Engineer: The target is the putative phosphatase C-terminal domain of a histone macro H2A1-like protein from Bacillota. We start from a 91-residue minibinder.

Target: MDYKPSKTTALAFAFALELDVDETKDFIGRAGFALSHSSKFDVIVEYFLVNRNYDVFELNEVLFAFDQPLIGA

Starting binder: SKSKKEQFIENFFDFIDAASYYESLKRRSGGGGGSDSTAIRIALAEIKKYLARFIAILIELREEEENENKKKLYSKAISMAEKLLAALNAA

This is the structural model for those sequences.
């Protein structure tokens, strides 16, 4: 049985807590995840973090438009 | 005292560590082992304790939050955590 959260769940917490980019990378890194520039999902998420836009509804609209997994699922 | 953000992060990793230890004990013992059975029961109790604390922290974060979308995220996390705790208690 694996109690670790998914990447999208870990990111949902990061957005809810309004962690900056460095805090978010550290937080999800401790859970075994990373943000990279090779994934559309990661680029979109990092863009929102860099701009301090923590509106998860808006983030999910952009993710949906690019056929990416949604945060909080 | 620590901020709610710091409390959340600490409890989150305490939970992950407790769960990881429990899983390692389960794999090593293969079931029915002597002193490992006691350690497994203790580790399971720790998981339940940290999960209950996690729920409490999430409820406090939601009550302090003004953004409706963030409140929804906290509510979903609370629901998921409560379901997991109930499942652990029923087993």
């Amino acid at each position: 049985m694996d109690y670790k959260p998914s990447k999208t769940t870990a990111l949902a917490f990061a957005f809810a807590l309004e962690l900056d980019v460095d805090e978010t990378k550290d937080f999800i890194g401790r859970a075994g995840f990373a943000l990279s520039h090779s994934s559309k999902f990661d680029v979109i998420v990092e863009y929102f973090l860099v701009n301090r836009n923590y509106d998860v509804f808006e983030l999910n609209e952009v993710l949906f438009a690019f056929d990416q997994p949604l945060i909080g699922a | 005292s620590k901020s709610k953000k710091e409390q959340f992060i600490e409890n989150f990793f305490d939970f992950i560590d407790a769960a990881s230890y429990y899983e390692s004990l389960k794999r090593r013992s293969g079931g029915g082992g002597g002193s490992d059975s006691t350690a497994i029961r203790i580790a399971l109790a720790e998981i339940k304790k940290y999960l209950a604390r996690f729920i409490a922290i999430l409820i406090e974060l939601r009550e302090e939050e003004e953004n409706e979308n963030k409140k929804k995220l906290y509510s979903k996390a609370i629901s998921m955590a409560e379901k997991l705790l109930a499942a652990l208690n029923a087993a």

What is the site like?

Analyst: It is a largely nonpolar helical surface, including target F13, A16, L17 and F27, bordered by charges and loops. All structures and outcomes here are computed, with no experiment behind them. Each round makes replacements in the running best binder, and only improvements carry forward.

Engineer: The first round is K72R, in helix 3, where the lysine has no stable target contact. What happens?

Analyst: It is predicted to be tolerated, without gain. Arginine keeps the charge and also finds no steady partner.

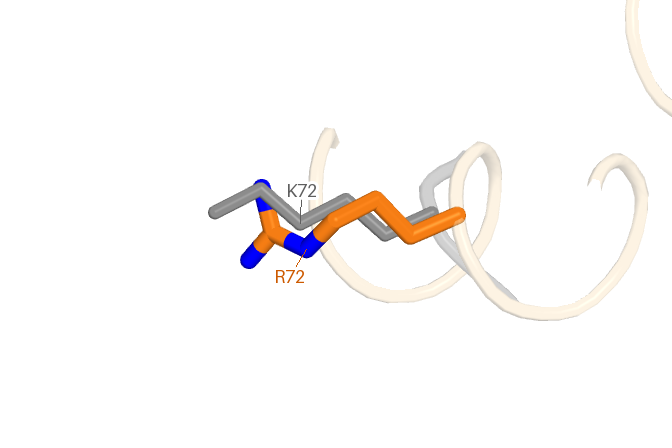
K72R, with no target residue near enough to draw; close-ups show old side chains gray, new ones orange and target residues blue. Each close-up shows one of several predicted models, with close polar atoms joined by dashes; the text follows the consensus of the predictions, so the two can differ.

Engineer: And I9A? This helix 1 isoleucine rests against target F27.

Analyst: It underperforms in silico, and no reliable pose emerges. Alanine is probably too short to cover the aromatic ring.

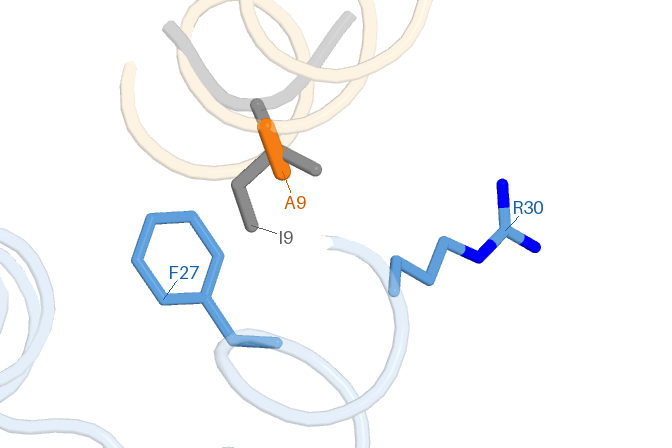
I9A with target F27 and R30.

Engineer: What about K70R? The helix 3 lysine touches target A16 and forms a salt bridge with E18.

Analyst: Predicted binding is about level. Arginine preserves both interactions, which may explain why, and also lies against E18.

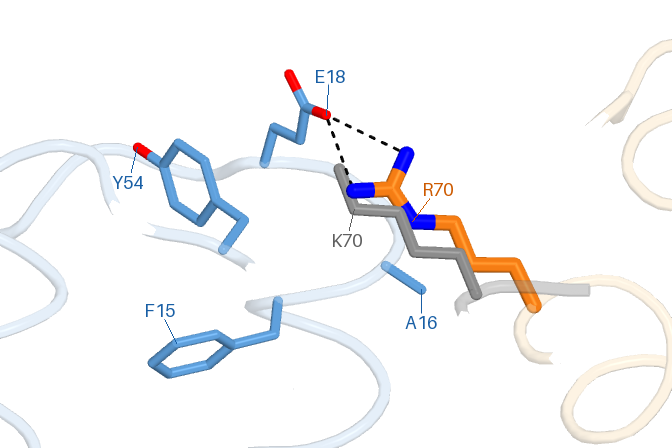
K70R with target F15, A16, E18 and Y54.

Engineer: Next door is N69D, where asparagine leans on target F57.

Analyst: That is predicted to be neutral. Aspartate only grazes F57, suggesting that this contact contributes little.

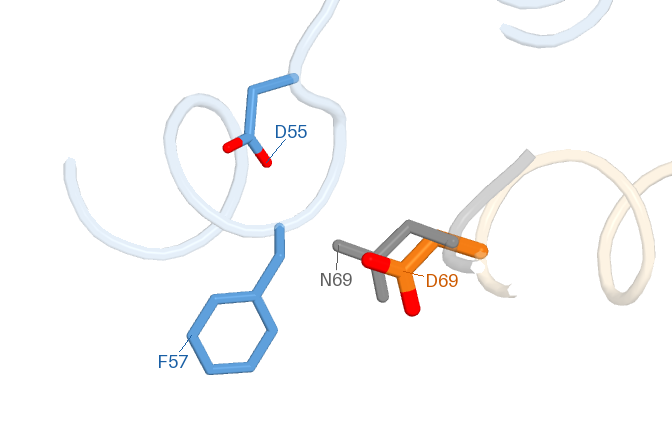
N69D with target D55 and F57.

Engineer: Now K5L+F12N+N69D+L88I. In helix 1, K5 touches target L17 and L19, and F12 meets P5 and F27. In helix 3, N69 contacts F57 and L88 brushes Y3.

Analyst: The set is predicted to be damaging, and the binder's placement becomes uncertain. N69D is tolerated alone, so suspicion falls on the others, perhaps especially the exchange of a nonpolar ring for a small amide.

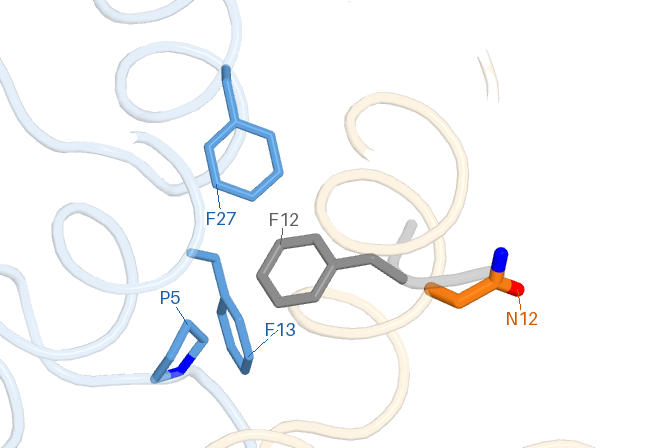
F12N with target P5, F13 and F27, the variant overlaid on the earlier pose.

Engineer: How does E23W fare? This helix 1 glutamate touches target M1 and hydrogen-bonds to its backbone.

Analyst: It is predicted to diminish binding, leaving no dependable pose. A bulky ring may fit poorly beside the target's N-terminus.

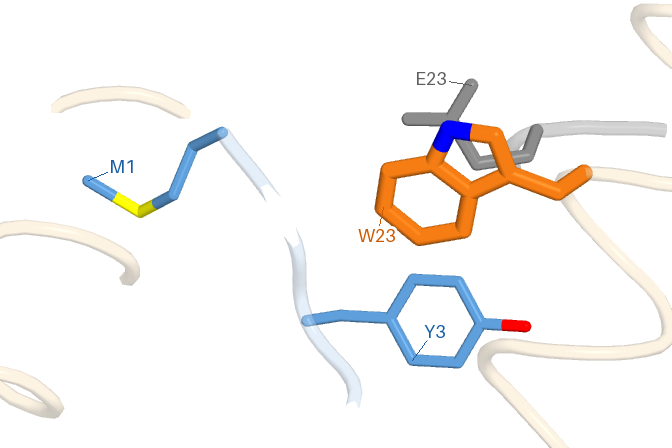
E23W with target M1 and Y3.

Engineer: And F8I, in helix 1, where phenylalanine sits against target F13, L17 and F27?

Analyst: It underperforms in silico, with no convincing arrangement. Isoleucine is nonpolar too, but probably cannot span the patch as the ring does.

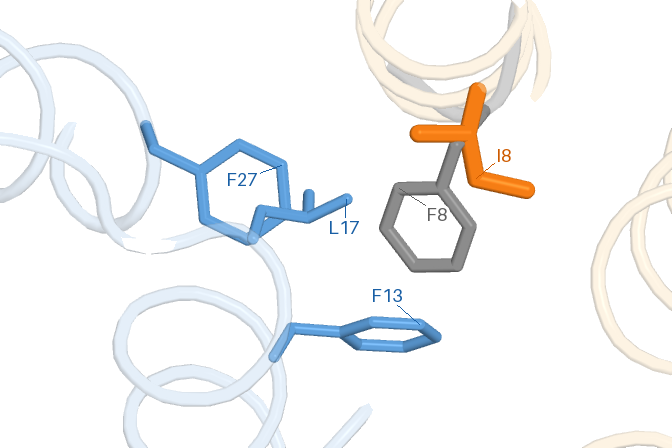
F8I with target F13, L17 and F27.

Engineer: Take F13W+E23Y+K70R+A77Y. Binder F13, in helix 1, touches target F27 and R30, while binder E23 meets M1. K70 contacts A16 and E18, and A77, in helix 3, touches target F13.

Analyst: Together they are predicted to be damaging, and the pose is unresolved. K70R is neutral alone, so the larger aromatics may crowd the interface, though none can be singled out.

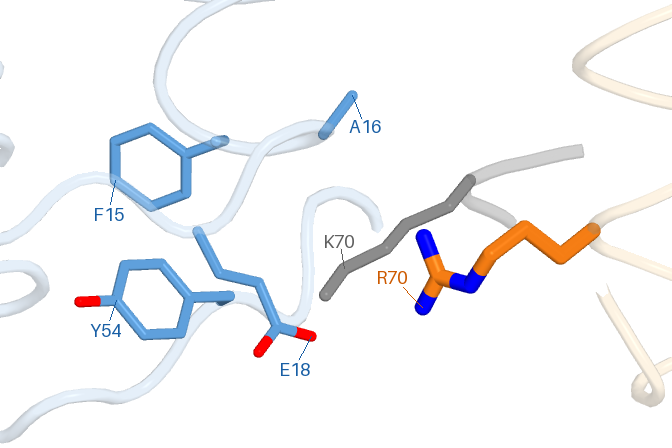
K70R with target F15, A16, E18 and Y54, the variant overlaid on the earlier pose.

Engineer: What of F12N+F13Y+A19W+E65Y? Binder F12 and F13 share target F27 and touch P5 and R30, respectively. A19, in helix 1, meets Y3, and loop residue E65 skims A16.

Analyst: This underperforms in silico, again without a trustworthy pose. Losing the F12 ring could matter, but so could the added bulk.

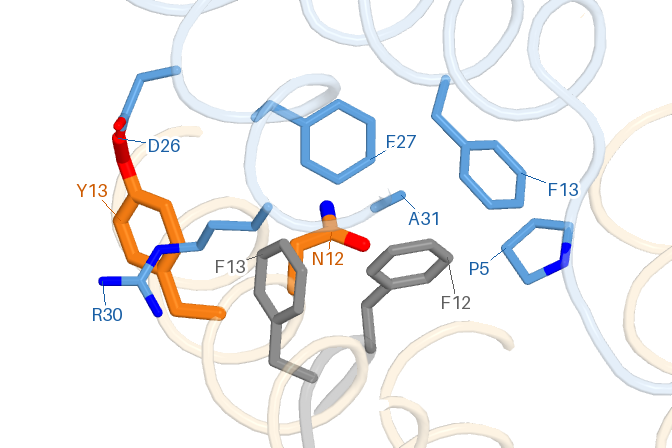
F12N+F13Y with target P5, F13, F27 and R30.

Engineer: Next is E23N+I42E+K70E+Y74F. Binder E23 bonds to target M1, and I42, in helix 2, has no regular partner. K70 touches A16 and pairs with E18, while Y74, in helix 3, rests on A16.

Analyst: The combination is predicted to be tolerated, with no net change. Binder N23 hydrogen-bonds to target D2, E42 stays unpartnered, and F74 grazes A16 and L17. E70 puts like charges together at E18, but a new salt bridge from binder D17 to target R30 may compensate.

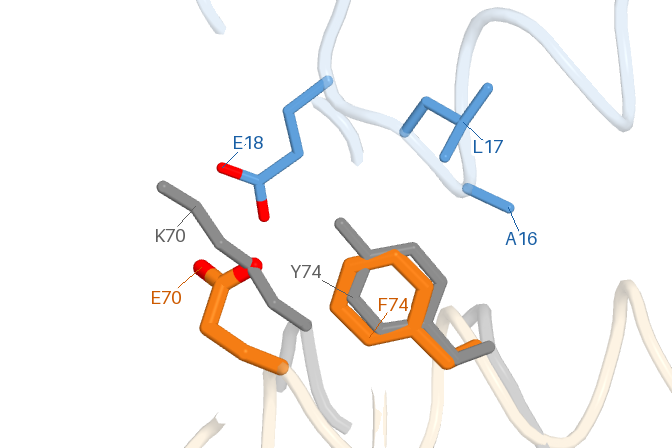
K70E+Y74F with target A16, L17 and E18, the old binder overlaid on the new pose.

Engineer: And A77L, where the alanine touches target F13?

Analyst: It is predicted to boost binding greatly and becomes the running best. Leucine reaches target A12 as well as F13, probably filling nonpolar space that alanine leaves empty. Elsewhere, binder F15 gains target P5 and binder I16 gains A31.

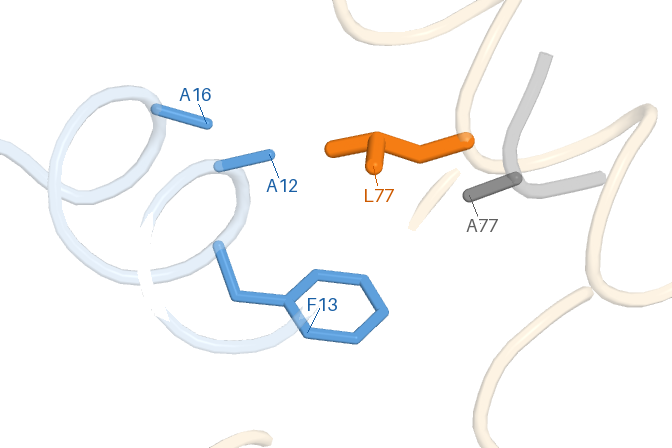
A77L with target A12, F13 and A16.

Engineer: Now I9R+S20Q+N69F+L73Q. In helix 1, I9 contacts target F27 and S20 brushes K4. In helix 3, N69 meets F57, and L73 covers A16 and V56.

Analyst: It underperforms badly in silico, with no credible pose. Putting charged or polar groups at binder positions 9 and 73, against nonpolar surface, is a plausible cause, though not an isolated one.

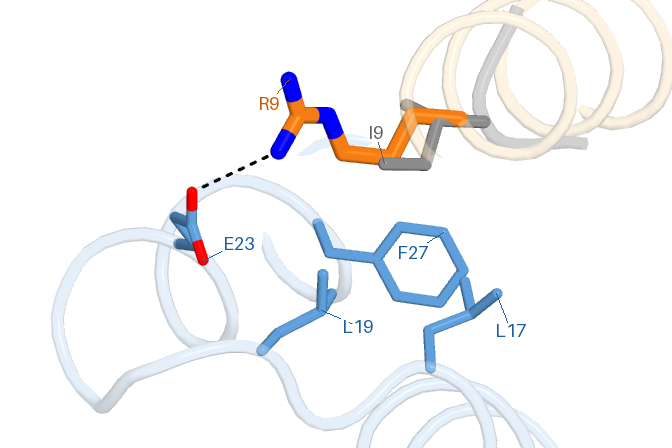
I9R with target L17, L19, E23 and F27.

Engineer: What about F54M? This helix 2 phenylalanine makes no lasting target contact.

Analyst: It is predicted to be strongly advantageous and joins A77L in the running best. Methionine only just reaches target F13. Binder D17 pairs with target R30, while binder F15 and A19 lose their packing on Y3. These contacts hardly explain so large a gain; a flexible side chain might let the helices settle better.

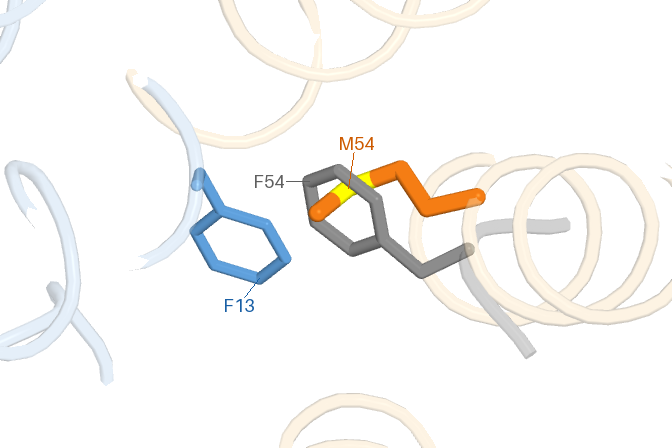
F54M with target F13.

Engineer: Consider F13Y+Y74L+A81Q+L88M. Binder F13 touches target F27 and R30. In helix 3, Y74 rests on A16 and hydrogen-bonds to its backbone, A81 has no steady partner, and L88 meets Y3.

Analyst: This outperforms the running best in silico, and all four carry forward. Y13, L74 and M88 keep the packing, though the hydrogen bond goes. Q81 and binder F12 now reach target F13, while binder F15 and L44 pick up Y3. Fuller coverage of those rings may help, but no single replacement earns the credit.

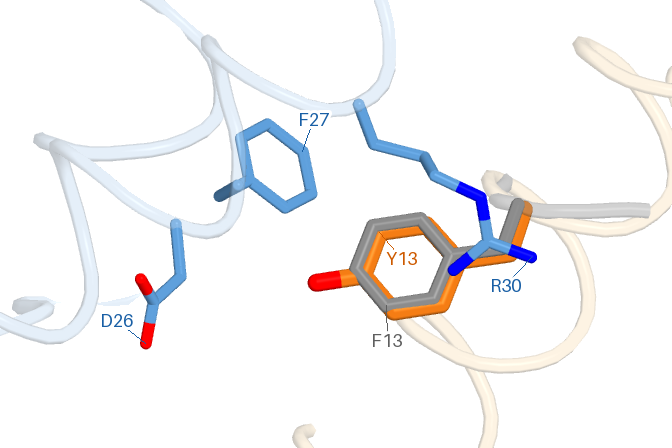
F13Y with target D26, F27 and R30.

Engineer: Then F12N+A19M+Y22F+Q81L? F12 spans target P5, F13 and F27. In helix 1, A19 skims Y3 and K4, and Y22 touches Y3. Q81 meets target F13.

Analyst: It is predicted to diminish binding sharply. N12 retains only target F27, and binder Y13 loses that ring. M19 contacts Y3, F22 lets go of it, and L81 stays on target F13. Every variant containing F12N underperforms, which implicates it, although it never appears alone.

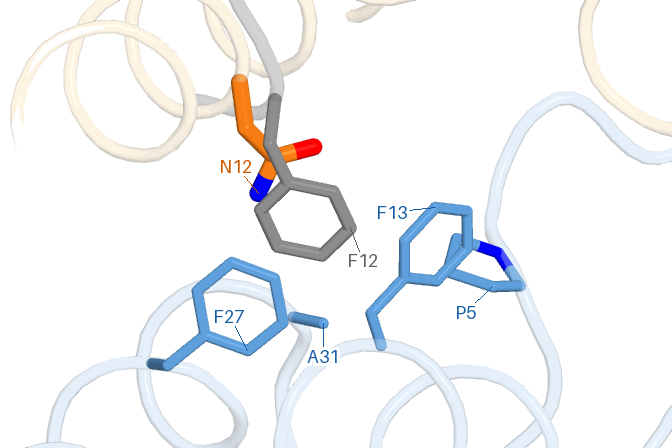
F12N with target P5, F13, F27 and A31.

Engineer: How about K5G+F8I+F15L+N69S? K5 touches target L19 and pairs with target E23. F8 covers target F13, L17 and F27. Binder F15, in helix 1, meets Y3, and N69 touches F57 and hydrogen-bonds to D55.

Analyst: These are predicted to be severely damaging. G5 loses the salt bridge, I8 misses F27, and S69 gives up the hydrogen bond, although L15 keeps Y3. F8I underperforms alone, so it probably contributes, and glycine may also loosen the helix.

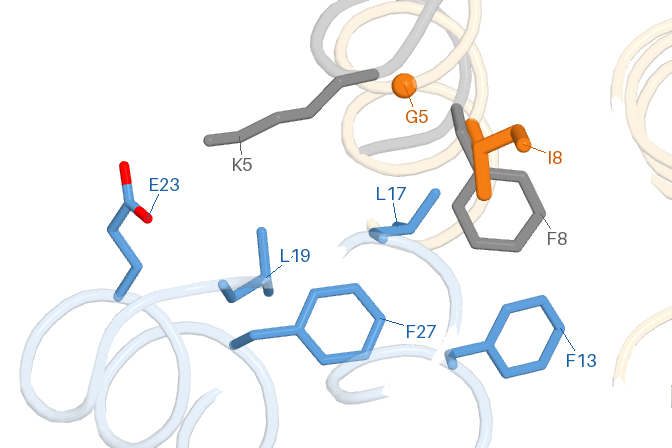
F8I+K5G with target F13, L17, L19, E23 and F27.

Engineer: And D36L, at a loop position with no persistent target contact?

Analyst: Predicted binding is essentially unchanged. Leucine finds no partner either, so its nonpolar surface presumably goes unused.

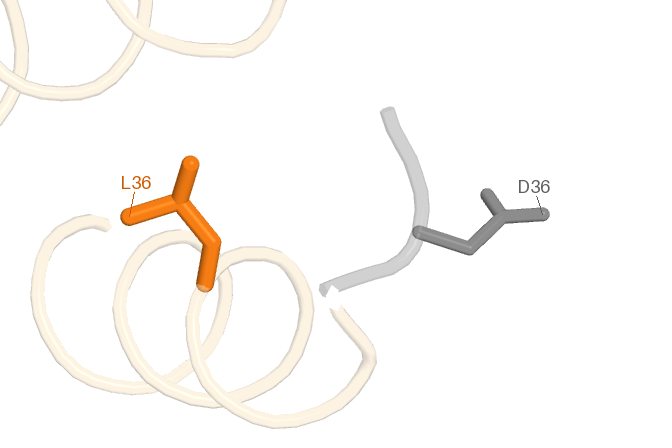
D36L, the old binder overlaid on the new pose, with no target residue near enough to draw.

Engineer: What does L73A do? The leucine lies against target F15, A16 and V56.

Analyst: It is predicted to be tolerated, but is no improvement. Alanine keeps only V56. New contacts from binder A19 to target K4 and from binder K70 to Y54 may offset the loss.

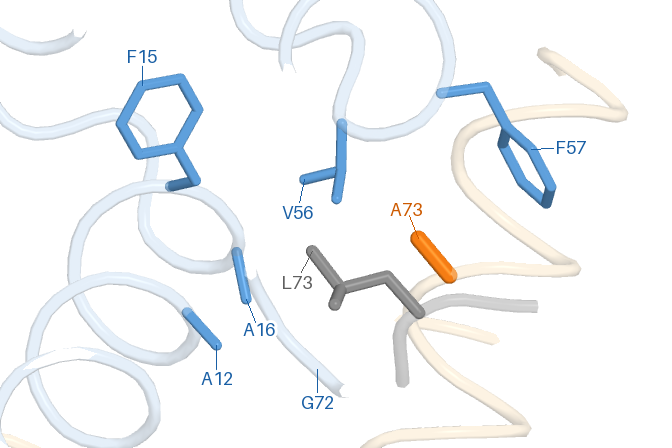
L73A with target A12, F15, A16 and V56.

Engineer: Which design is best overall?

Analyst: The one carrying F13Y+F54M+Y74L+L88M+A77L+A81Q. It far outperforms the start in silico, with a confidently modelled interface.

Final binder: SKSKKEQFIENFYDFIDAASYYESLKRRSGGGGGSDSTAIRIALAEIKKYLARMIAILIELREEEENENKKKLLSKLISMQEKLLAAMNAA

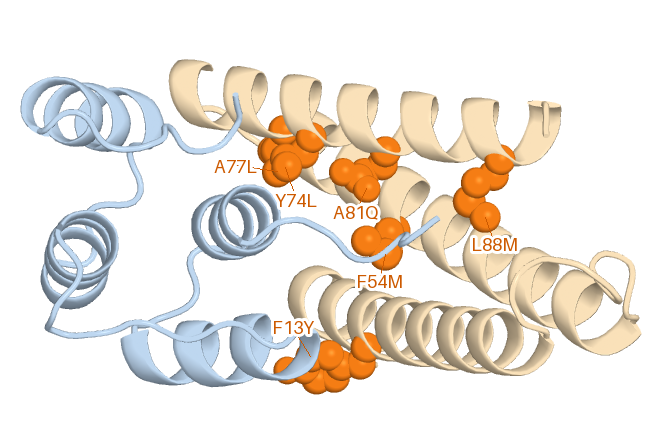
The final complex, target pale blue and binder pale orange, with changed side chains as orange spheres.

Engineer: So what does this target want from a binder?

Analyst: The predictions favor broad nonpolar coverage of target F13 and F27. On the binder, that means phenylalanine at 8, isoleucine at 9, probably phenylalanine at 12, and an aromatic ring at 13. The clearest gains come from leucine at 77, against target A12 and F13, and methionine at 54. Binder F15, Y22, L44 and M88 help surround target Y3, though their individual worth is untested.

Binder K5, D17 and K70 form salt bridges with target E23, R30 and E18, but the last appears dispensable. Binder positions 36, 69, 72 and 73 also accept some change. The predictions argue against shrinking binder 8 or 9 and against tryptophan at 23. Less certainly, they disfavor adding several bulky rings at once or placing polar side chains at 9 and 12, over the target's nonpolar patch.